Tuning a minibinder against a PaaI family thioesterase

The target is a PaaI family thioesterase from Nevskiaceae, with this sequence: MDSSNNTLQPRLDAAAVETIIRRGLPIAERTDFSIVRIGPGVAEMRFGYAAWMVRPGGSVSGPVLMMATDTAMYAVLLAHTQGEEMALTSDLTFHFLGRARPGDLRVMARLLKLGRRVAVMEVEIRDVADTLVMHASGTYMRPPAAGLKQLS

The starting minibinder has this sequence: SEEELLDRFLREFFRELDEMFREKGLPDRGVMLFRLFQLPFSKFFDEKYSELREKLRKAAEEGKESPEDVFEKFFDEKFGELEKLFDKEYKKFQ

The predicted pose of the binder on its target:
């Protein structure tokens, strides 16, 4: 079959992905996030509002938006590699498109390419008013074919 | 309380990092591109958050130091380390 079947298929559901992320992040105790949906090549995350996220001036801070981006990229990778937890970011570019109003963030990650060594992803963040406030793109280095090594 | 101090650490850490970005004009550049920043800062944050949580827990259990004093000493020490990490990563981008 040729490239007509290019849609990525998830290997983990939202609950499984969320569990793995919470185990790996010390800050998860203080973070009200959830993985809302896992679909073909996508992960949707809600990043729940908390007062510590807001900078002086009343918007969600840039570094918080960057953290939400990284978490969502990890989520979409985990979902499509059946729990591959070891990934290194080799390139990550952020575009700050507007001020994020205080409130829940809606974070959408797309897995654009899943190669043997490299995964390419993008993320969009919308604030509580549905305004696009962040677009990011990134490349994660996948571990060597360790899964083949684990065959016995 | 311990929980309030941990929330304060989150707020102050992200506030300081946001200010460092703003000093470089980053949020106002739209397409301004920091690459490879996040992994070093995530790693730094994870380590220091866990360390602070343990120190606050011990202070509350032992009662020998006020948790507020523990927080202030910890934050003063680690903020300098954060500034150095930021400067190092920013220079790679230049």

All structures and changes in binding described here are a computer model's predictions, not measurements.

The first mutant is D18S. Asp18, in the binder's first helix, forms a salt bridge with the target's Arg55 and rests against Ser61 and Pro63. With this replacement, predicted binding is greatly diminished, and the starting design stays. The model can no longer place the binder with confidence. Serine is shorter and uncharged, so losing the pairing with Arg55 is the likely cause.

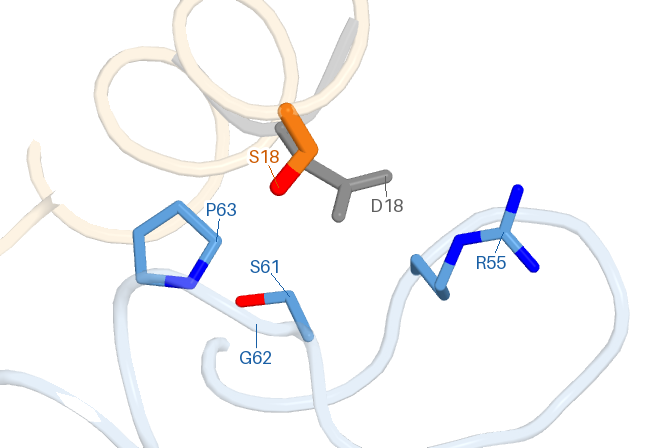
D18S overlaid on the earlier pose near the target's Arg55, Ser61 and Pro63, with the old side chain gray, the new one orange and target residues blue. Dashes in these pictures mark polar contacts in a single prediction; some don't hold up in repeat predictions, and the text doesn't count them.

Next comes E3S/D28E. The binder's Glu3 makes a backbone hydrogen bond to the target's Arg30, while loop residue Asp28 has no lasting contact. The pair seems favorable to predicted binding, and this becomes the best design so far. Ser3 keeps the backbone bond and adds further hydrogen bonding to Arg30, and Glu28 remains unengaged. The new bonding may help, but the two replacements cannot be judged separately.

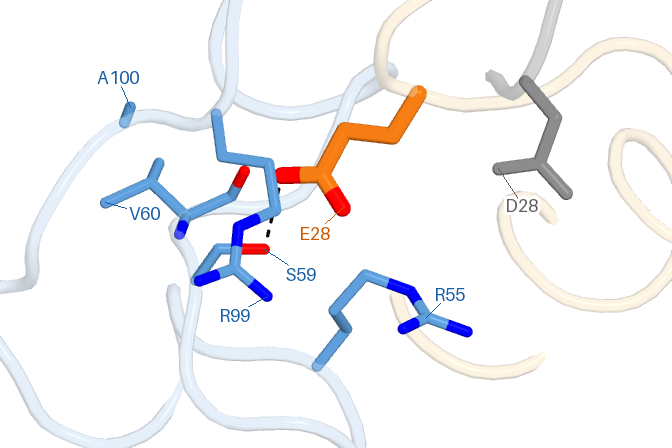
D28E, with the target's Arg55, Ser59, Val60, Arg99 and Ala100.

F34Y adds a hydroxyl to Phe34, a residue in the binder's second helix that only grazes the target's Leu92 and Phe94. The computed verdict is destabilizing for binding, so Phe34 stays. Tyr34 does settle against Ser90 and Leu92, and the binder's Leu33 reaches the target's Phe96. Elsewhere, though, the binder's Leu6 leaves Arg30 and its Tyr49 loses a hydrogen bond to Glu29. In this setting, the distant losses may outweigh the local gains.

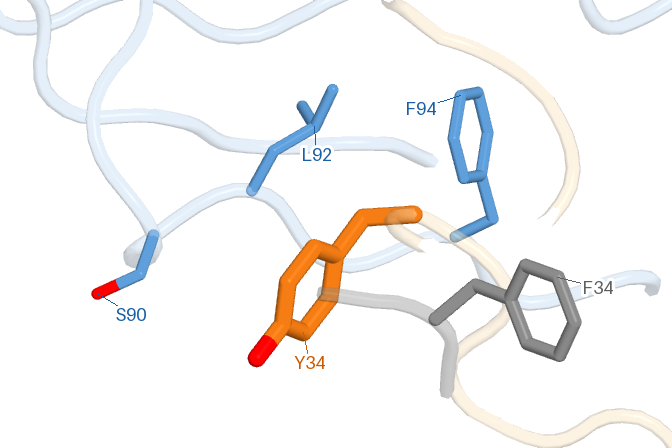
F34Y beside the target's Ser90, Leu92 and Phe94.

F37Y/F45H alters the binder's Phe37, which lies against the target's Met66, and Phe45, which lies against Ile27. Once these are introduced, the design is predicted to be a much weaker binder, and it is set aside. No reliable pose emerges. Both replacements put polar groups against greasy side chains, a plausible penalty, though either could be responsible.

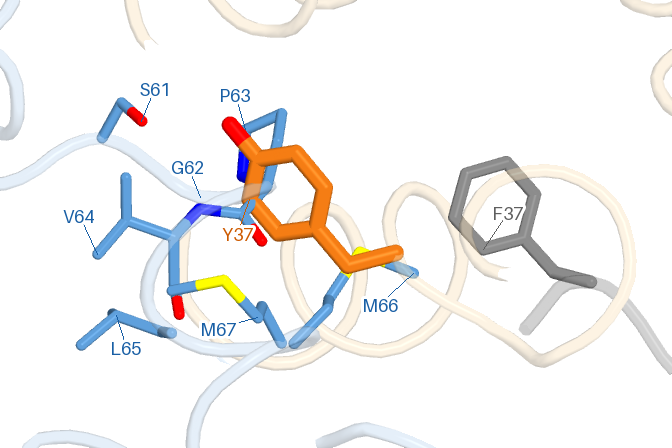
F37Y overlaid on the earlier pose, near the target's Pro63, Met66 and Met67.

R35V takes away the binder's Arg35, which forms a salt bridge with the target's Asp91. Modelled binding is essentially unaffected, and Arg35 is retained. Val35 nestles against Ser90 and Asp91, while the binder's Gln38 loses touch with Leu92. The salt bridge appears dispensable, perhaps because the new packing makes up for it.

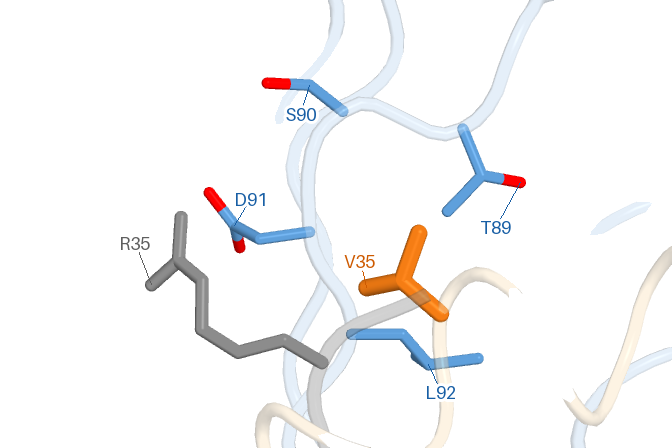
R35V next to the target's Thr89, Ser90, Asp91 and Leu92.

In E28L/L39A, neither original residue has a persistent target contact in the best design so far. This mutant shows diminished predicted binding and is dropped. Leu28 just brushes the target's Phe96, and Ala39 finds no steady partner. The contacts do not explain the decline.

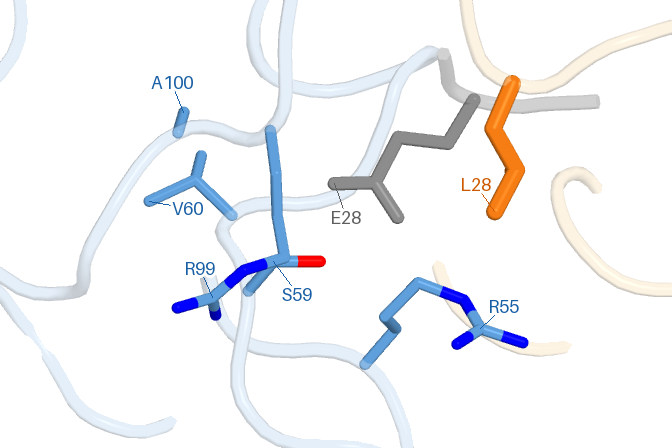
E28L, with the target's Arg55, Ser59, Val60, Arg99 and Ala100.

L33P changes a binder loop residue that only skims the target's Phe94. Placed in the best design so far, it looks favorable to computed binding and is carried forward. Pro33 lightly touches Leu92 and Thr93, and the binder's Gln38 loses its packing against Leu92, so the contacts offer little explanation. Proline restricts the backbone, and it may hold the loop in a shape suited to the neighboring target strand.

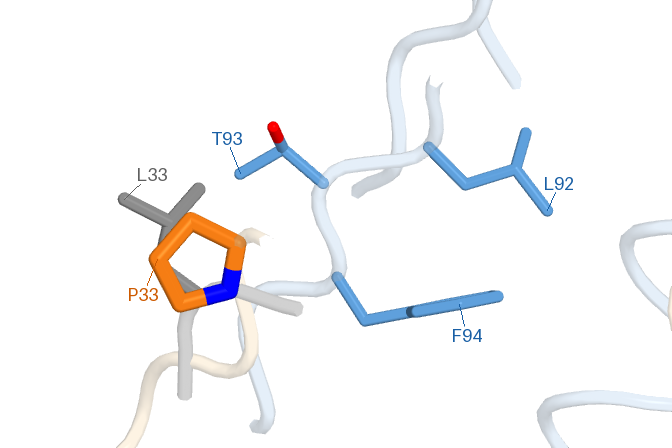
L33P alongside the target's Leu92, Thr93 and Phe94.

L17H/F45M replaces the binder's Leu17, which sits on the target's Pro63, and Phe45, which sits on Ile27. The model's verdict is strongly destabilizing for binding, and neither replacement is kept. The binder's placement becomes uncertain. Histidine brings polarity to a nonpolar contact, and methionine trades a rigid ring for a flexible chain. Either could loosen the fit.

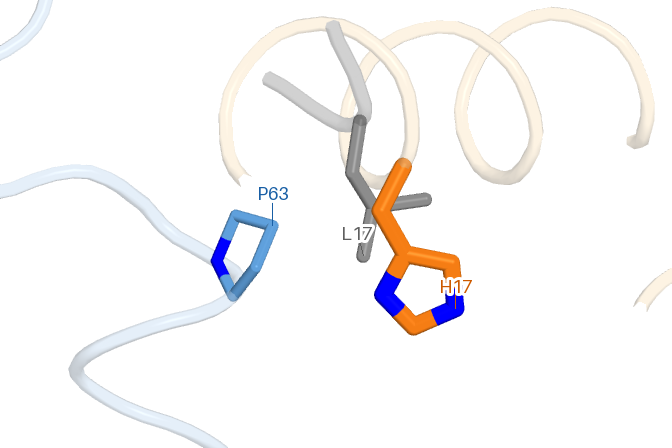
L17H and the target's Pro63.

D18Q/Y49F involves two residues with both polar and packing roles. The binder's Asp18 pairs with the target's Arg55 and touches Ser61 and Pro63, while Tyr49 lies across Pro26, Ile27 and Arg30 and hydrogen bonds to Glu29 and Arg30. With both replaced, the design is expected to bind far more weakly, so it goes no further. The model finds no trustworthy arrangement. Glutamine lacks aspartate's charge, as serine did, and phenylalanine lacks tyrosine's hydroxyl. The result fits a need for an acid at position 18, but leaves the hydroxyl's importance open.

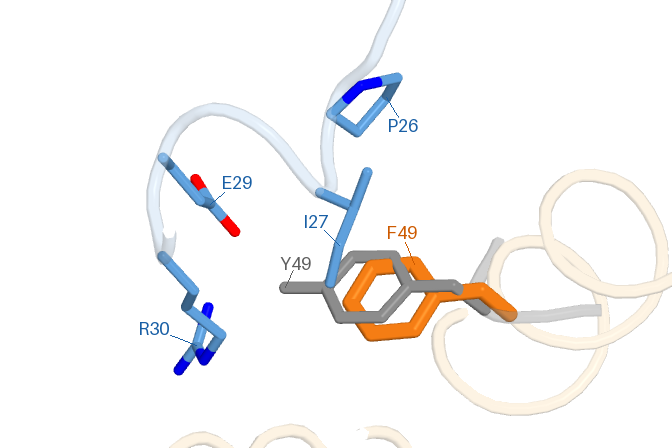
Y49F overlaid on the earlier pose, with the target's Pro26, Ile27, Glu29 and Arg30.

Here R53V is examined, at a binder arginine that forms a salt bridge with the target's Glu29. Predicted binding is sharply diminished by it, and Arg53 stays. The complex has no dependable pose. Valine has neither the reach nor the charge to pair with Glu29, and it is less comfortable in a helix. The same replacement was tolerated at position 35, which suggests that salt bridges differ widely in their worth.

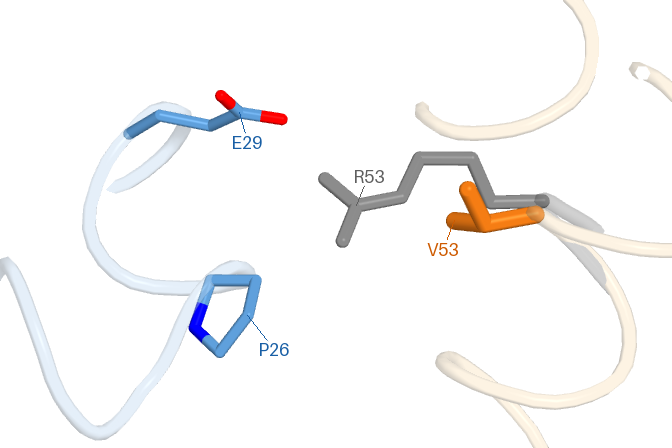
R53V overlaid on the earlier pose, near the target's Pro26 and Glu29.

L39F puts a ring in place of the binder's Leu39, which now makes only glancing contact with the target's Leu88. Computed binding is roughly preserved, and the best design so far is unchanged. Phe39 has no consistent target contact, and the binder's Phe41 comes away from Met67. The extra bulk apparently finds nothing useful to do.

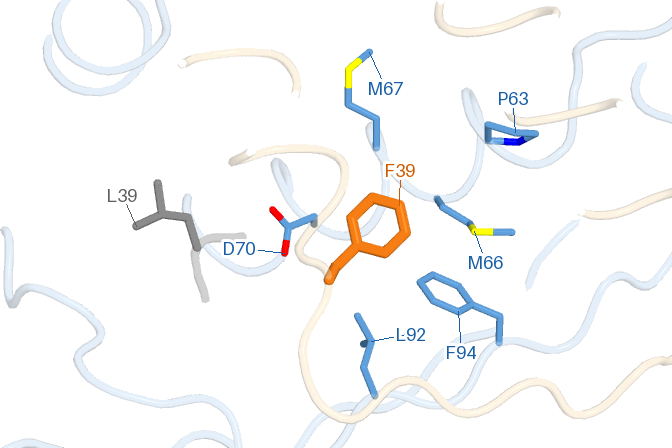
L39F, with target residues including Met66, Met67, Asp70 and Leu92.

F21L/R35M changes the binder's Phe21, which covers the target's Pro63 and Met66, and Arg35, which currently leans on Asp91. Together they appear very unfavorable to predicted binding and are discarded. The binder shifts, leaving Leu21 only faintly in touch with Pro63 and Met66, and Met35 without a steady contact. Its Asp18 also loses packing against Arg55, and its Phe41 leaves Met66 and Met67. Since position 35 tolerated valine, the smaller side chain at 21 is the likelier culprit, though it is not tested alone.

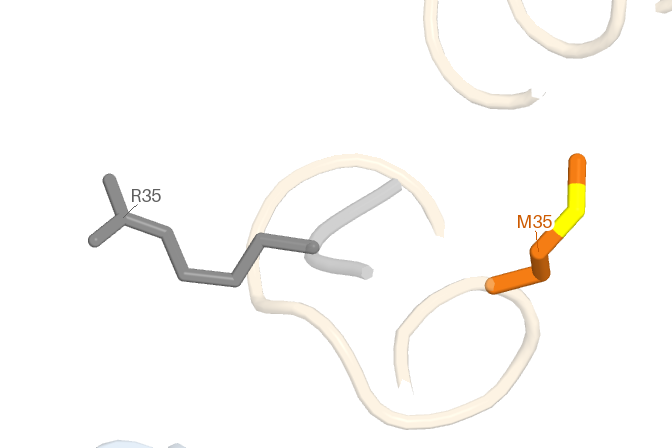
R35M, with no target residue close enough to be drawn.

F14N/L39G replaces the binder's Phe14, which sits among the target's Trp52, Pro63, Val64 and Met67, and Leu39, which grazes Leu88. The predicted effect on binding is heavily destabilizing, and the mutant is abandoned. Its position on the target cannot be modelled with confidence. Small, polar asparagine is a poor substitute for a ring in such hydrophobic surroundings, and glycine may also weaken the second helix.

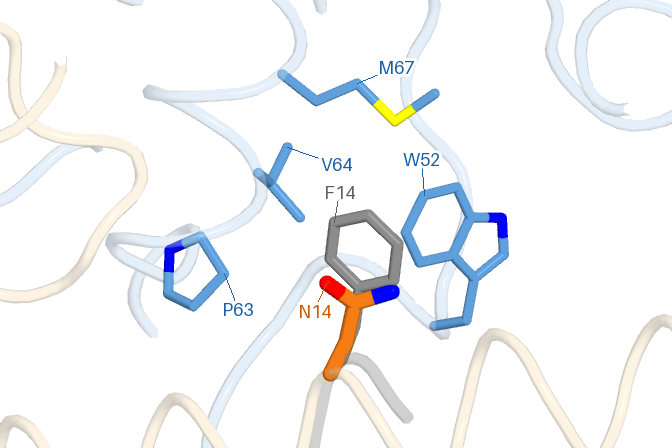
F14N overlaid on the earlier pose, among the target's Trp52, Pro63, Val64 and Met67.

S3E/F34Y revisits two binder positions. Ser3 hydrogen bonds to the target's Arg30, and Phe34 lightly touches Leu92. Once both replacements are made, the design becomes a tighter binder in the model and takes over as the best design so far. Glu3 makes a backbone hydrogen bond and a salt bridge with Arg30, and Tyr34 sits more firmly on Leu92, although the binder's Arg53 now lies near the like-charged Arg30. F34Y alone was unfavorable earlier, so context seems to matter: the difference could come from Glu3, from the neighboring Pro33, or from both.

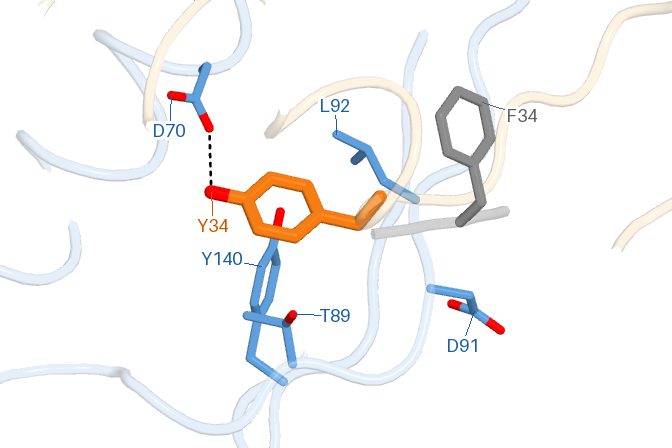
F34Y, with target residues including Asp70, Asp91 and Leu92.

L17I/F21L keeps two binder positions hydrophobic but changes their shapes. Leu17 rests on the target's Pro63, and Phe21 on Pro63 and Met66. Modelled binding is severely diminished by the pair, and both original residues remain. No convincing pose is found. Isoleucine branches closer to the backbone, and leucine covers less surface than phenylalanine. Along with the earlier mutants at these positions, this suggests that the patch around Pro63 is particular about shape.

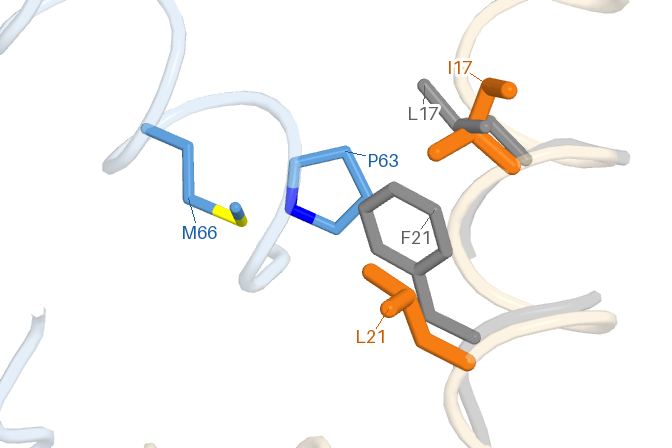
L17I/F21L overlaid on the earlier pose, beside the target's Pro63 and Met66.

P27F/M32L changes the binder's loop, where Pro27 touches the target's Phe96 and Met32 touches Met66 and Phe94. Predicted binding is enhanced, and both replacements are kept. Phe27 spans Gly62 and Phe96, while Leu32 lies against Phe96 and makes a backbone-to-backbone hydrogen bond with Phe94. The binder's Arg15 also reaches Pro56, and its Asp18 gains a hydrogen bond to the backbone of Gly62. In exchange, Glu3 trades its salt bridge with Arg30 for packing, Leu6 leaves Arg30, and Phe37 leaves Met66. Better coverage of Phe96 and pairing with the target's strand may explain the gain, which belongs to the two replacements jointly.

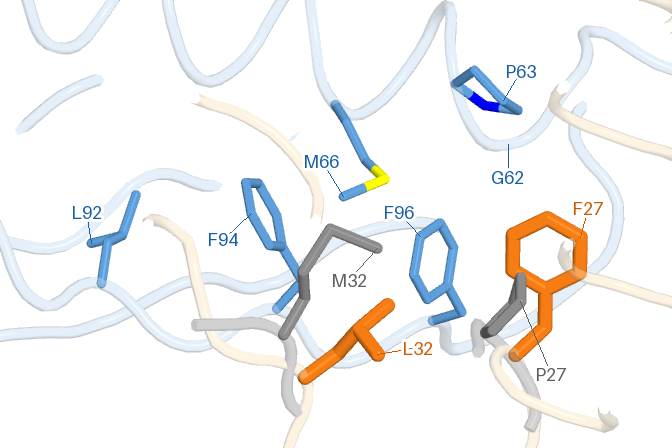
P27F/M32L, with target residues including Gly62, Met66, Phe94 and Phe96.

That mutant is the best design overall, with a confidently modelled interface and far better predicted binding than the start. Position 3 has returned to glutamate, so the net change is P27F/D28E/M32L/L33P/F34Y.

The final sequence is: SEEELLDRFLREFFRELDEMFREKGLFERGVLPYRLFQLPFSKFFDEKYSELREKLRKAAEEGKESPEDVFEKFFDEKFGELEKLFDKEYKKFQ

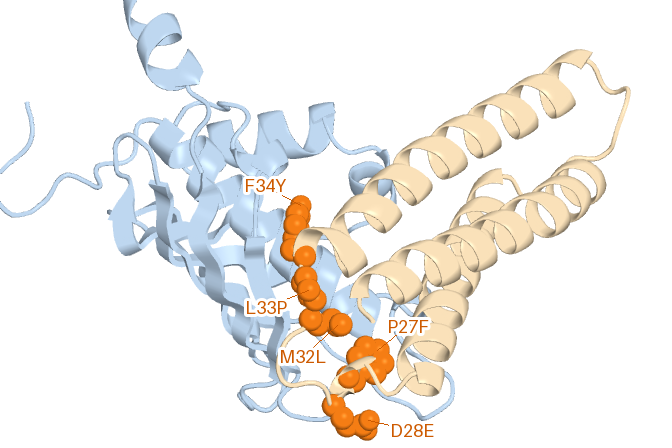
The whole final complex, with the target pale blue, the binder pale orange and the side chains that differ from the start shown as orange spheres.

For this target, the predictions favor a well-fitted hydrophobic face on the binder's first helix: Phe14 against the target's Trp52, Pro63, Val64 and Met67, Leu17 on Pro63, and Phe21 on Met66. On the second helix they favor Phe45 on the target's Ile27 and Tyr49 by Pro26, Glu29 and Arg30, though all these binder positions were changed only in pairs. The clearest individual preferences are for two charges, an acid at binder position 18 facing Arg55 and an arginine at 53 facing Glu29.

The room for predicted improvement lies mainly in and beside the binder's loop. There the model favors hydrophobic Phe27 and Leu32 around the target's Phe96, and a proline at 33. In that setting, the binder's Tyr34 hydrogen bonds to Asp70, packs among Met73, Ser90, Leu92 and Phe94, and pairs its backbone with Leu92. Binder positions 3, 35 and 39 allow some variation. The predictions argue against neutralizing Asp18 or Arg53, bringing polar groups into the hydrophobic contacts, or shrinking the rings at 14 and 21.